Client: What are we starting from, and how does it sit on the target?

Consultant: The target is a tail protein from a viral metagenome, possibly one domain of it. The binder is a 73-residue minibinder.

Target: MATQLNTTTYSQINDDMNELLTSGAYSGVNITIYNDAGQTSIVNDVEGPIQNRKIGQIGYVASHTSSTTGQIVPGSITINFTDGTVIVAVDGVNNYWYSLQGIIFQPRRFGGM
Starting binder: GPLSPKEIEEKILEIVAEYIYKKYKETGRLFVTLSDVLRVVKEKLPDFEFESLESAYIAAAEAAYYVYENYLQ

Predicted starting complex, target first:
């Protein structure tokens, strides 16, 4: 089962990303975001599927009372991608799941051969 | 006179929620991108700037929840 993308998994996402980066084998971390825990449907944004997109930064918004509506708004997670796009996953509202993958990029230069 | 801070917040909520609900009707999902939030707000309030990316995140989260709670329940 995939891990859900919400404020209760915020620490886990950050820890997993840092572990991948500190392994020394990866130059970055990609994320794929799914509509379901079974990972059968990938979330699309206006730029296309959120598949193997490079993470720039992960943000956290605490639950709060909206001064505009008076409603208690759930907490949320933001993912800033290096391409400049950002998604917002509001707890219980935007139900997403994710997987992380390290970016293995060390091509050998063969042009000098 | 100029819009009060409260009136600006209300207008931002209206703008972003309308956009989110429109996209929901097209796709069946409550999807929120900051790029789209910034774009639709700038189109309707060209003199407005968010104080920070965090304030834009908060506006996006509030609008998404507003749509969820008031249009989809």
């Amino acid at each position: 089962m995939a891990t859900q993308l919400n404020t209760t998994t915020y620490s886990q996402i950050n820890d997993d990303m840092n572990e991948l980066l500190t392994s020394g084998a990866y130059s970055g971390v990609n994320i794929t975001i799914y509509n379901d825990a079974g990972q059968t449907s990938i979330v699309n944004d206006v730029e296309g599927p959120i598949q193997n997109r490079k993470i720039g930064q992960i943000g956290y918004v605490a639950s709060h009372t909206s001064s505009t509506t008076g409603q208690i708004v759930p907490g949320s997670i933001t993912i800033n991608f290096t391409d400049g796009t950002v998604i917002v996953a509001v707890d219980g509202v935007n139900n997403y799941w994710y997987s992380l993958q390290g970016i293995i990029f060390q091509p050998r230069r063969f042009g000098g051969m | 006179g100029p819009l009060s801070p409260k009136e600006i917040e209300e207008k931002i909520l209206e703008i972003v929620a309308e956009y989110i609900y429109k996209k929901y009707k097209e796709t069946g999902r409550l999807f929120v991108t900051l790029s789209d939030v910034l774009r639709v707000v700038k189109e309707k309030l060209p003199d407005f700037e968010f104080e920070s990316l965090e304030s834009a995140y908060i506006a996006a989260a509030e609008a998404a929840y507003y749509v969820y709670e008031n249009y989809l329940q």

Every pose and every verdict on binding here is computed by structure prediction; none of it has been measured. In the starting model, the binder lies across target strands and nearby loops. Its helix 3 carries much of the contact: Y57 packs on the target's T78 and V86 and hydrogen-bonds to N80, E62 hydrogen-bonds to H64 and S66, and Y65 and Y68 pack on V93. The binder's loop, residues 29 to 33, adds F31 against V43, D45, I50 and I87. Helix 1 reaches S67 and T68.

Client: The first edit is Y57->R + E62->Y, both on helix 3. Is this variant predicted to strengthen or weaken binding to the target?

Consultant: Predicted to weaken it, by a wide margin. Y57 had packed on the target's T78 and V86 and bonded to N80, while E62 had bonded to H64 and S66. With both replaced, the model finds no dependable placement. Losing the acid that pairs with H64 and S66 may contribute, but the two edits can't be separated. The start remains the running best.

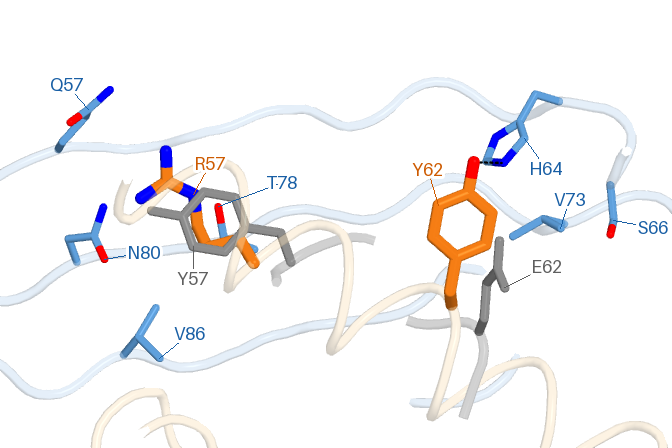
Y57->R and E62->Y near the target's H64, S66, T78, N80 and V86, with old side chains gray, new ones orange and target residues blue. These views use one predicted model apiece and draw its polar contacts as dashes; the text counts only contacts that most of the models share.

Client: Next is K6->E, on helix 1. If we swap it in, does the binder hold onto the target any differently?

Consultant: Not really; the prediction is about the same as before. K6's side chain had hydrogen-bonded to the backbone of the target's S67, and E6 makes no lasting contact. That bond probably contributes little, since reversing the charge costs nothing noticeable. The edit isn't carried forward.

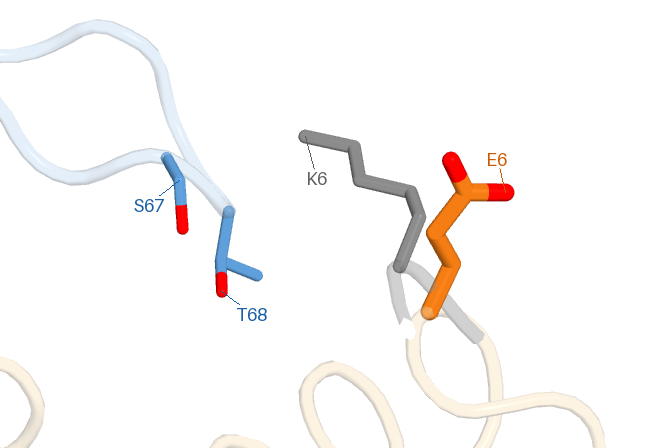
K6->E beside the target's S67 and T68.

Client: Then E62->H, alone on helix 3. Does it retain less affinity for the target than the running best?

Consultant: Yes, it is predicted to retain far less. E62 had hydrogen-bonded to the target's H64 and S66 and packed on both and on V73; with H62, no trustworthy pose emerges. Histidine lacks glutamate's full negative charge, which probably suits H64 and S66. As a single edit, this points directly at position 62. The running best stands.

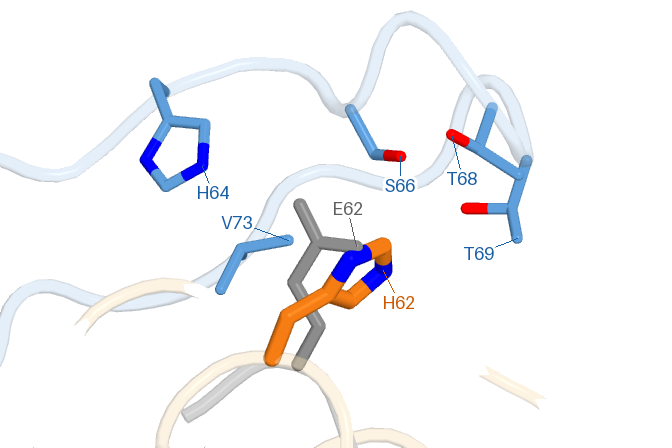
E62->H near the target's H64, S66 and V73.

Client: Now the loop: F31->E + T33->L. How does predicted binding shift, if at all?

Consultant: It shifts upward in the prediction. F31 had packed on the target's V43, D45, I50 and I87, whereas E31 only grazes Y96. Meanwhile T33, which had slight contact with D45 and V86, becomes L33, packing on D45 and I87. Leucine's larger nonpolar side chain plausibly makes up for some of the lost phenylalanine contact, though the pair doesn't show which edit helps. Both carry forward.

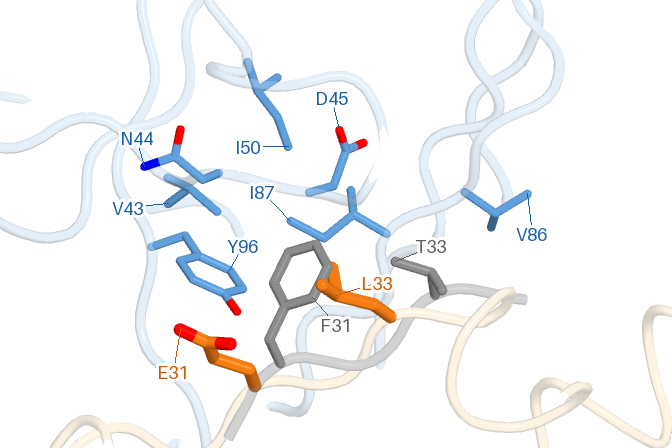
F31->E and T33->L near the target's D45, V86, I87 and Y96.

Client: L34->W + N70->T comes next, on helices 2 and 3. Is it predicted to strengthen or weaken binding?

Consultant: Neither; predicted binding stays about the same. W34 still packs on the target's V86, as L34 did, and their backbones now bond. T70 gives up a slight touch on Q71. Elsewhere, L30 loses its packing on V93 and Y57 its bond to N80. Gains and losses may roughly cancel. Neither edit is kept.

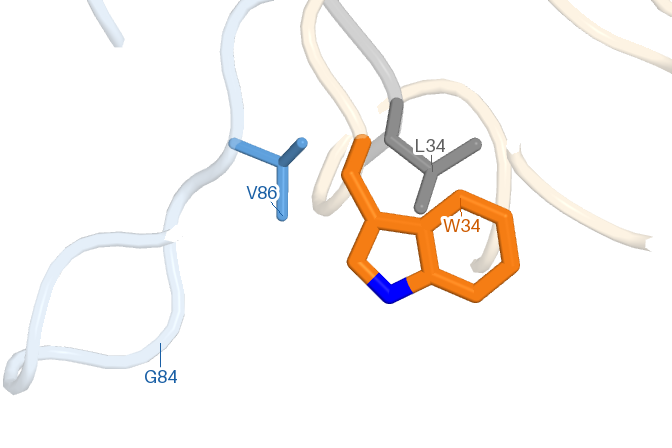
L34->W beside the target's G84 and V86.

Client: What about L34->Y + Y68->V? Does the binder hold on any differently?

Consultant: Yes, it loses hold badly in the prediction. L34 had packed on the target's V86 and Y68 on V93, and the variant has no reliable pose. Valine offers less surface than tyrosine against V93, a possible factor, but the paired edits leave the blame open. The running best keeps L34 and Y68.

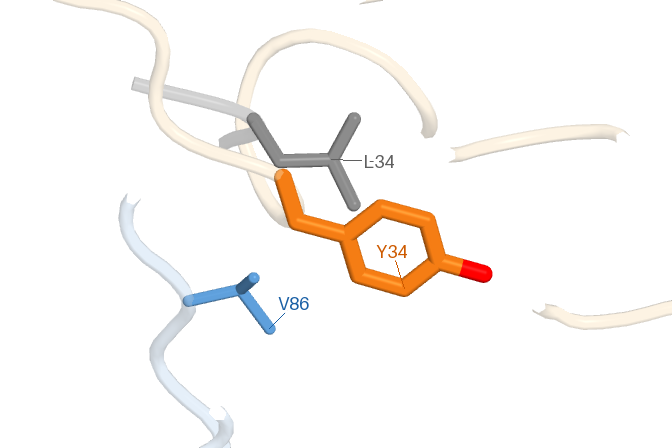
L34->Y beside the target's V86.

Client: Back on helix 3, there's Y57->F + A61->K. Does that retain less affinity than the running best?

Consultant: Yes, far less is the prediction. Y57 had packed on the target's T78 and V86 and bonded to N80; A61 sat lightly against V73, S76 and V90. No settled pose survives. Phenylalanine keeps the ring but loses the hydroxyl, and lysine puts a long charged chain near valines; either could hurt. Both edits are dropped.

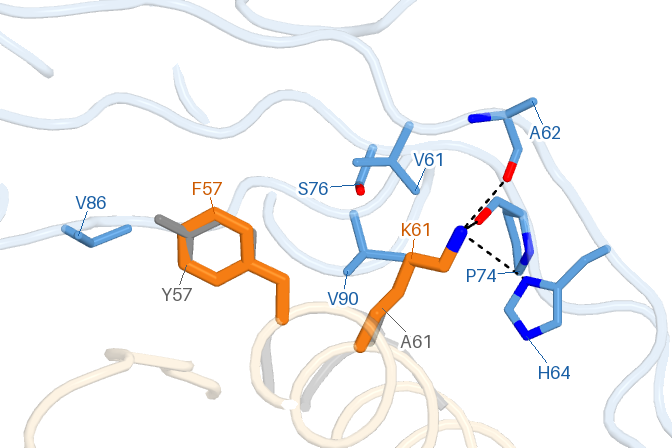
Y57->F and A61->K near the target's V61, S76, V86 and V90.

Client: Now E9->G on helix 1 with L30->V in the loop. How does binding shift, if it does?

Consultant: It shifts upward, according to the prediction. E9 had only slight contact with the target's S67 and T68, and G9 keeps a trace of T68. V30 packs on V93 and N94 just as L30 did, so a smaller nonpolar side chain seems to suffice there. The contacts don't explain the gain, or divide it between the edits. G9 and V30 join E31 and L33 in the running best.

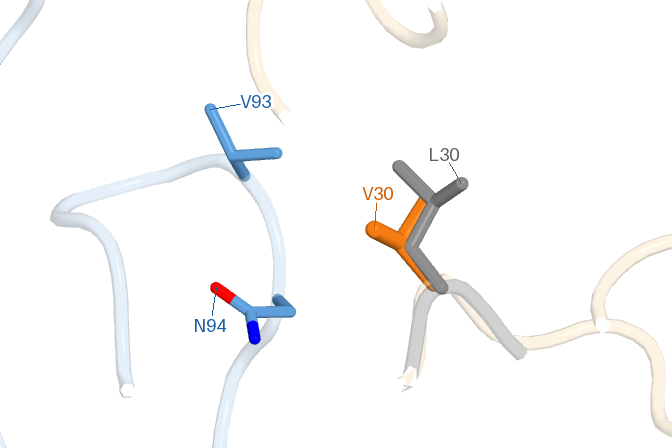
L30->V beside the target's V93 and N94.

Client: R29->K + V32->F, both in the loop: predicted to strengthen or weaken binding?

Consultant: Predicted to weaken it, heavily. R29 had packed on the target's N35; V32 had packed on V88, with a bond between their backbones. The variant yields no convincing pose. Lysine preserves the positive charge, so the bulkier phenylalanine is the likelier suspect, though this round can't prove it. Neither edit is kept.

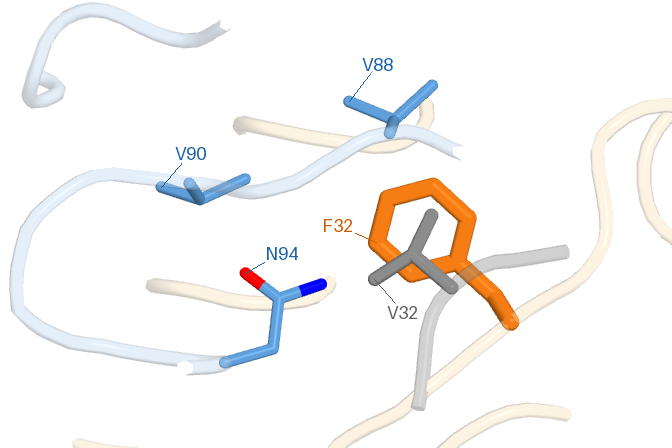
V32->F near the target's V88, V90 and N94.

Client: And L33->A in the loop with A64->G on helix 3? Does the binder hold on differently?

Consultant: Yes, its predicted hold drops sharply. L33 had packed on the target's D45 and I87, and A64 had lightly touched V90 and V93. No credible pose remains. Both edits remove nonpolar surface, which probably matters beside I87 and those valines, but their shares are unknown. L33 and A64 stay.

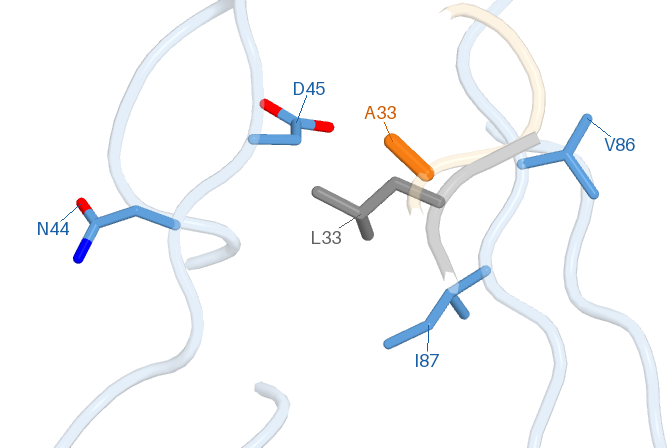
L33->A near the target's D45, V86 and I87, with the variant laid onto the earlier design's pose.

Client: A60->Q is a single edit on helix 3. Does it retain less affinity than the running best?

Consultant: No, it is predicted to hold more. Neither A60 nor Q60 makes a lasting contact of its own in this comparison. Instead the whole pose shifts: E31 now packs on the target's V88, L33 on V86, and Y57 bonds to Q57, while R29 loses N35 and V30 loses V93 and N94. Why glutamine prompts the shift, the contacts don't say. Q60 carries forward.

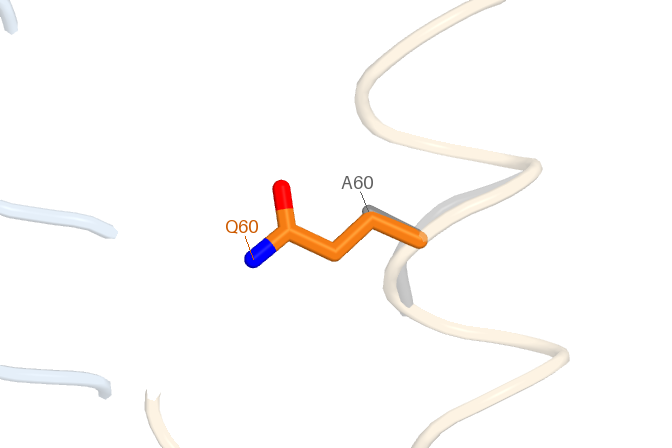
A60->Q, with the old binder laid onto the new pose and no target residue close enough to be drawn.

Client: R29->K returns, this time with A64->V. How does binding shift, if at all?

Consultant: It shifts upward in the prediction. R29 had brushed the target's N44 and V46; K29 brushes only N44. A64 had no lasting contact, while V64 lightly meets V88 and V90, a sensible match of nonpolar side chains. E62 also packs on V73 and Y68 bonds to N94, though L13 loses its packing on T68. The gain belongs to the pair, and both edits join the running best.

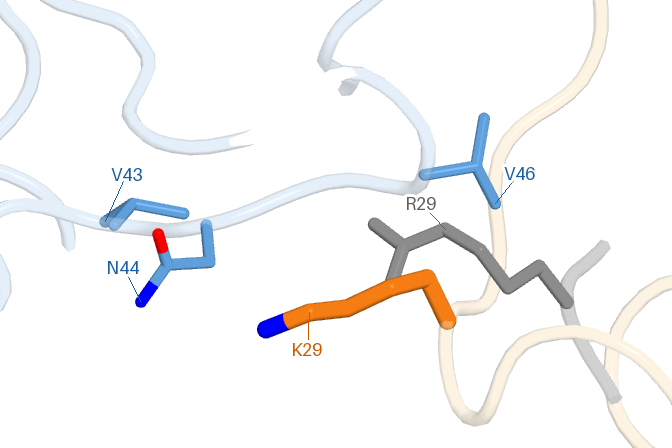
R29->K near the target's V43, N44 and V46.

Client: L13->A on helix 1 plus V32->F in the loop: stronger or weaker?

Consultant: Predicted to weaken it, by a lot. L13 had lightly touched the target's T68 and T69, and A13 keeps only T68. F32 actually gains packing on V86 and V88 and a backbone bond to V86. But L33 loses V86 and Y57 loses its packing on Q57. Phenylalanine's bulk may crowd out those neighbors. Both edits are rejected.

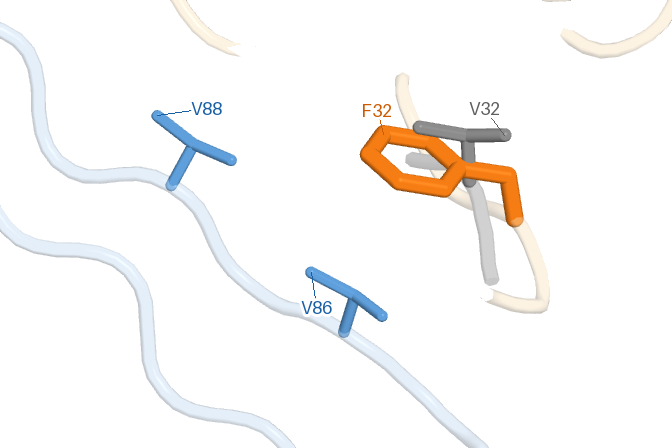
V32->F beside the target's V86 and V88, with the old binder laid onto the new pose.

Client: V32->F again, now with L53->E on helix 3. Does the binder hold on any differently?

Consultant: Yes, it loses some hold in the prediction, a plain drop rather than a collapse. F32 again packs on the target's V86 and bonds to its backbone, where V32 had only light contact. E53 grazes Q57 just as L53 did. L33 loses V86 once more, and E62 its packing on H64. Crowding by the larger ring is again a reasonable guess. The running best is unchanged.

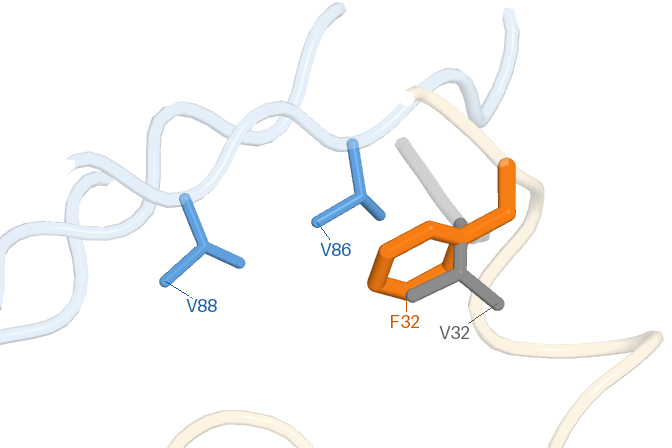
V32->F beside the target's V86 and V88, with the old binder laid onto the new pose.

Client: And V32->F with L34->V? Does that retain less affinity?

Consultant: Yes, far less by the prediction. F32 packs on the target's V86, V34 keeps L34's slight touch on N80, and V64 gains packing on V88. L33 loses V86 yet again. That one loss seems small beside so large a drop, so the contacts only partly explain it. Neither edit is kept.

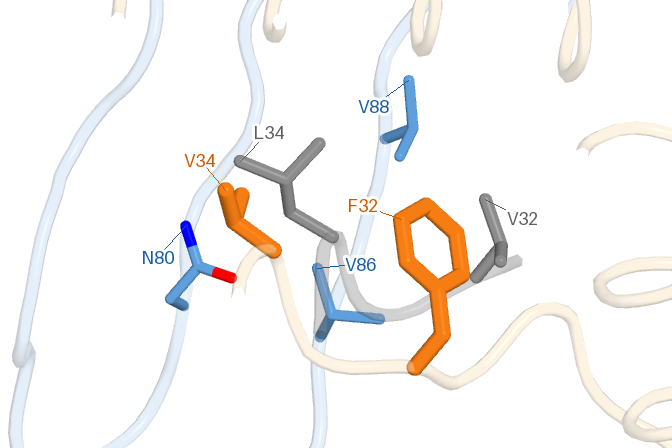
V32->F and L34->V near the target's N80, V86 and V88.

Client: Helix 3 again: Y57->S + I58->S. How does binding shift?

Consultant: It shifts sharply downward in the prediction. Y57 had bonded to the target's Q57 and N80 and packed on Q57, G59 and T78, with I58 packing on H64. The variant has no dependable pose. Serine is small and polar, so it probably can't replace either side chain's packing. Y57 and I58 stay.

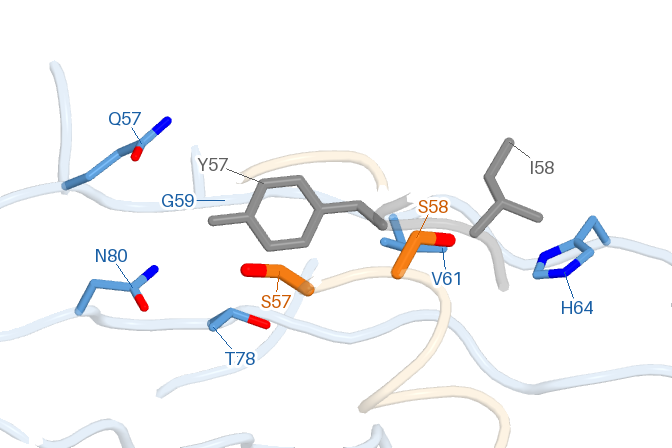
Y57->S and I58->S near the target's Q57, G59, H64, T78 and N80.

Client: L13->F on helix 1 and Q60->V on helix 3: predicted to strengthen or weaken binding?

Consultant: Predicted to weaken it greatly. F13 packs on the target's T68 and T69, more than L13 managed, and L34 gains V86. But Q60 had hydrogen-bonded to T78, and V60 merely touches V88. Y57 also loses Q57, and L33 loses V86. Valine's side chain can't hydrogen-bond, which may be part of the cost. The running best keeps L13 and Q60.

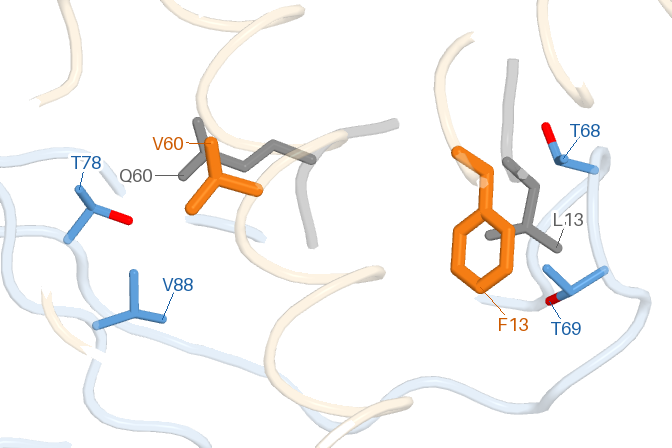
L13->F and Q60->V near the target's T68, T69, T78 and V88.

Client: Then E31->D + E62->I. Does the binder hold on any differently?

Consultant: Yes, it loses much of its predicted hold. E31 had packed on the target's V86 and I87, and E62 had bonded to H64 and S66 while packing on V73. No believable pose results. Isoleucine can't make those hydrogen bonds, a likely contributor; the shorter aspartate's share is unclear. Both glutamates remain.

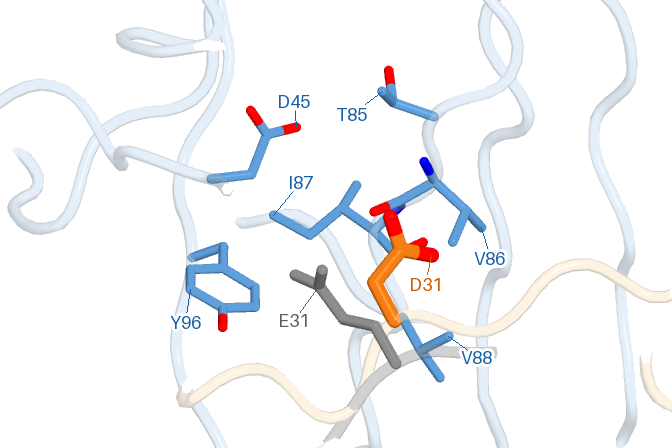
E31->D near the target's D45, V86, I87 and Y96, with the variant laid onto the earlier design's pose.

Client: And E31->M + Y57->S? Does it retain less affinity than the running best?

Consultant: Yes, far less, as predicted. M31 still packs on the target, on D45 and I87 where E31 had V86 and I87. S57 loses the bonds to Q57 and N80 and the packing on G59 and T78, keeping only a light touch on V61. Serine is probably too small to fill tyrosine's place. Neither edit is kept.

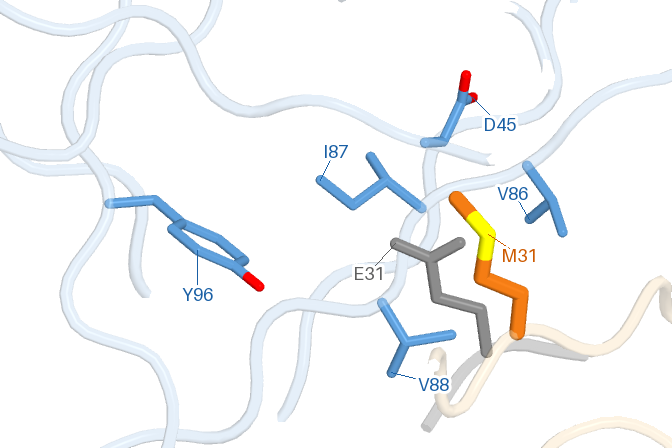
E31->M near the target's D45, V86, I87 and V88.

Client: So which design finishes on top?

Consultant: The one formed by R29->K + A64->V, which also carries F31->E, T33->L, E9->G, L30->V and A60->Q. It is predicted to bind far better than the start, with a confident modelled interface. Whether it really binds is unknown.

Final binder: GPLSPKEIGEKILEIVAEYIYKKYKETGKVEVLLSDVLRVVKEKLPDFEFESLESAYIAQAEAVYYVYENYLQ

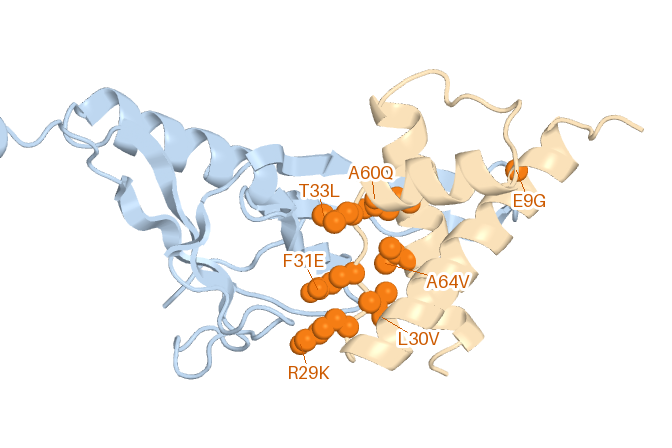
The whole final complex, target pale blue and binder pale orange, with side chains that differ from the start as orange spheres.

Client: What does this target want from a binder?

Consultant: The predictions favor building around helix 3. Position 62 wants glutamate, to bond with the target's H64 and S66; histidine alone fails there, and tyrosine and isoleucine fail in pairs. Position 57 favors tyrosine, whose ring and hydroxyl both find partners around Q57, T78 and N80; arginine, phenylalanine and serine all lose, though always alongside another edit. Position 60 favors glutamine, which helps on its own and ends up bonded to T78. Y65 packs on V73, P74 and V93 but is never tested.

Near the target's valines, modest nonpolar side chains look best: valine at 64, and alanine at 61, where lysine comes with a loss. In the loop, leucine at 33 and valine at 30 fit the winning designs, as does glutamate at 31, despite its nonpolar neighbors. Keep valine at 32: phenylalanine there loses in every pairing, even when it gains contacts. So extra contact from one side chain is no guarantee of a better prediction.

Helix 1 gives a mixed picture. Position 6 tolerates a charge reversal, while both changes at 13 come with losses but never alone. What to avoid, then, is giving up the polar partners of E62 and Y57, trimming L33, or forcing bulk into position 32.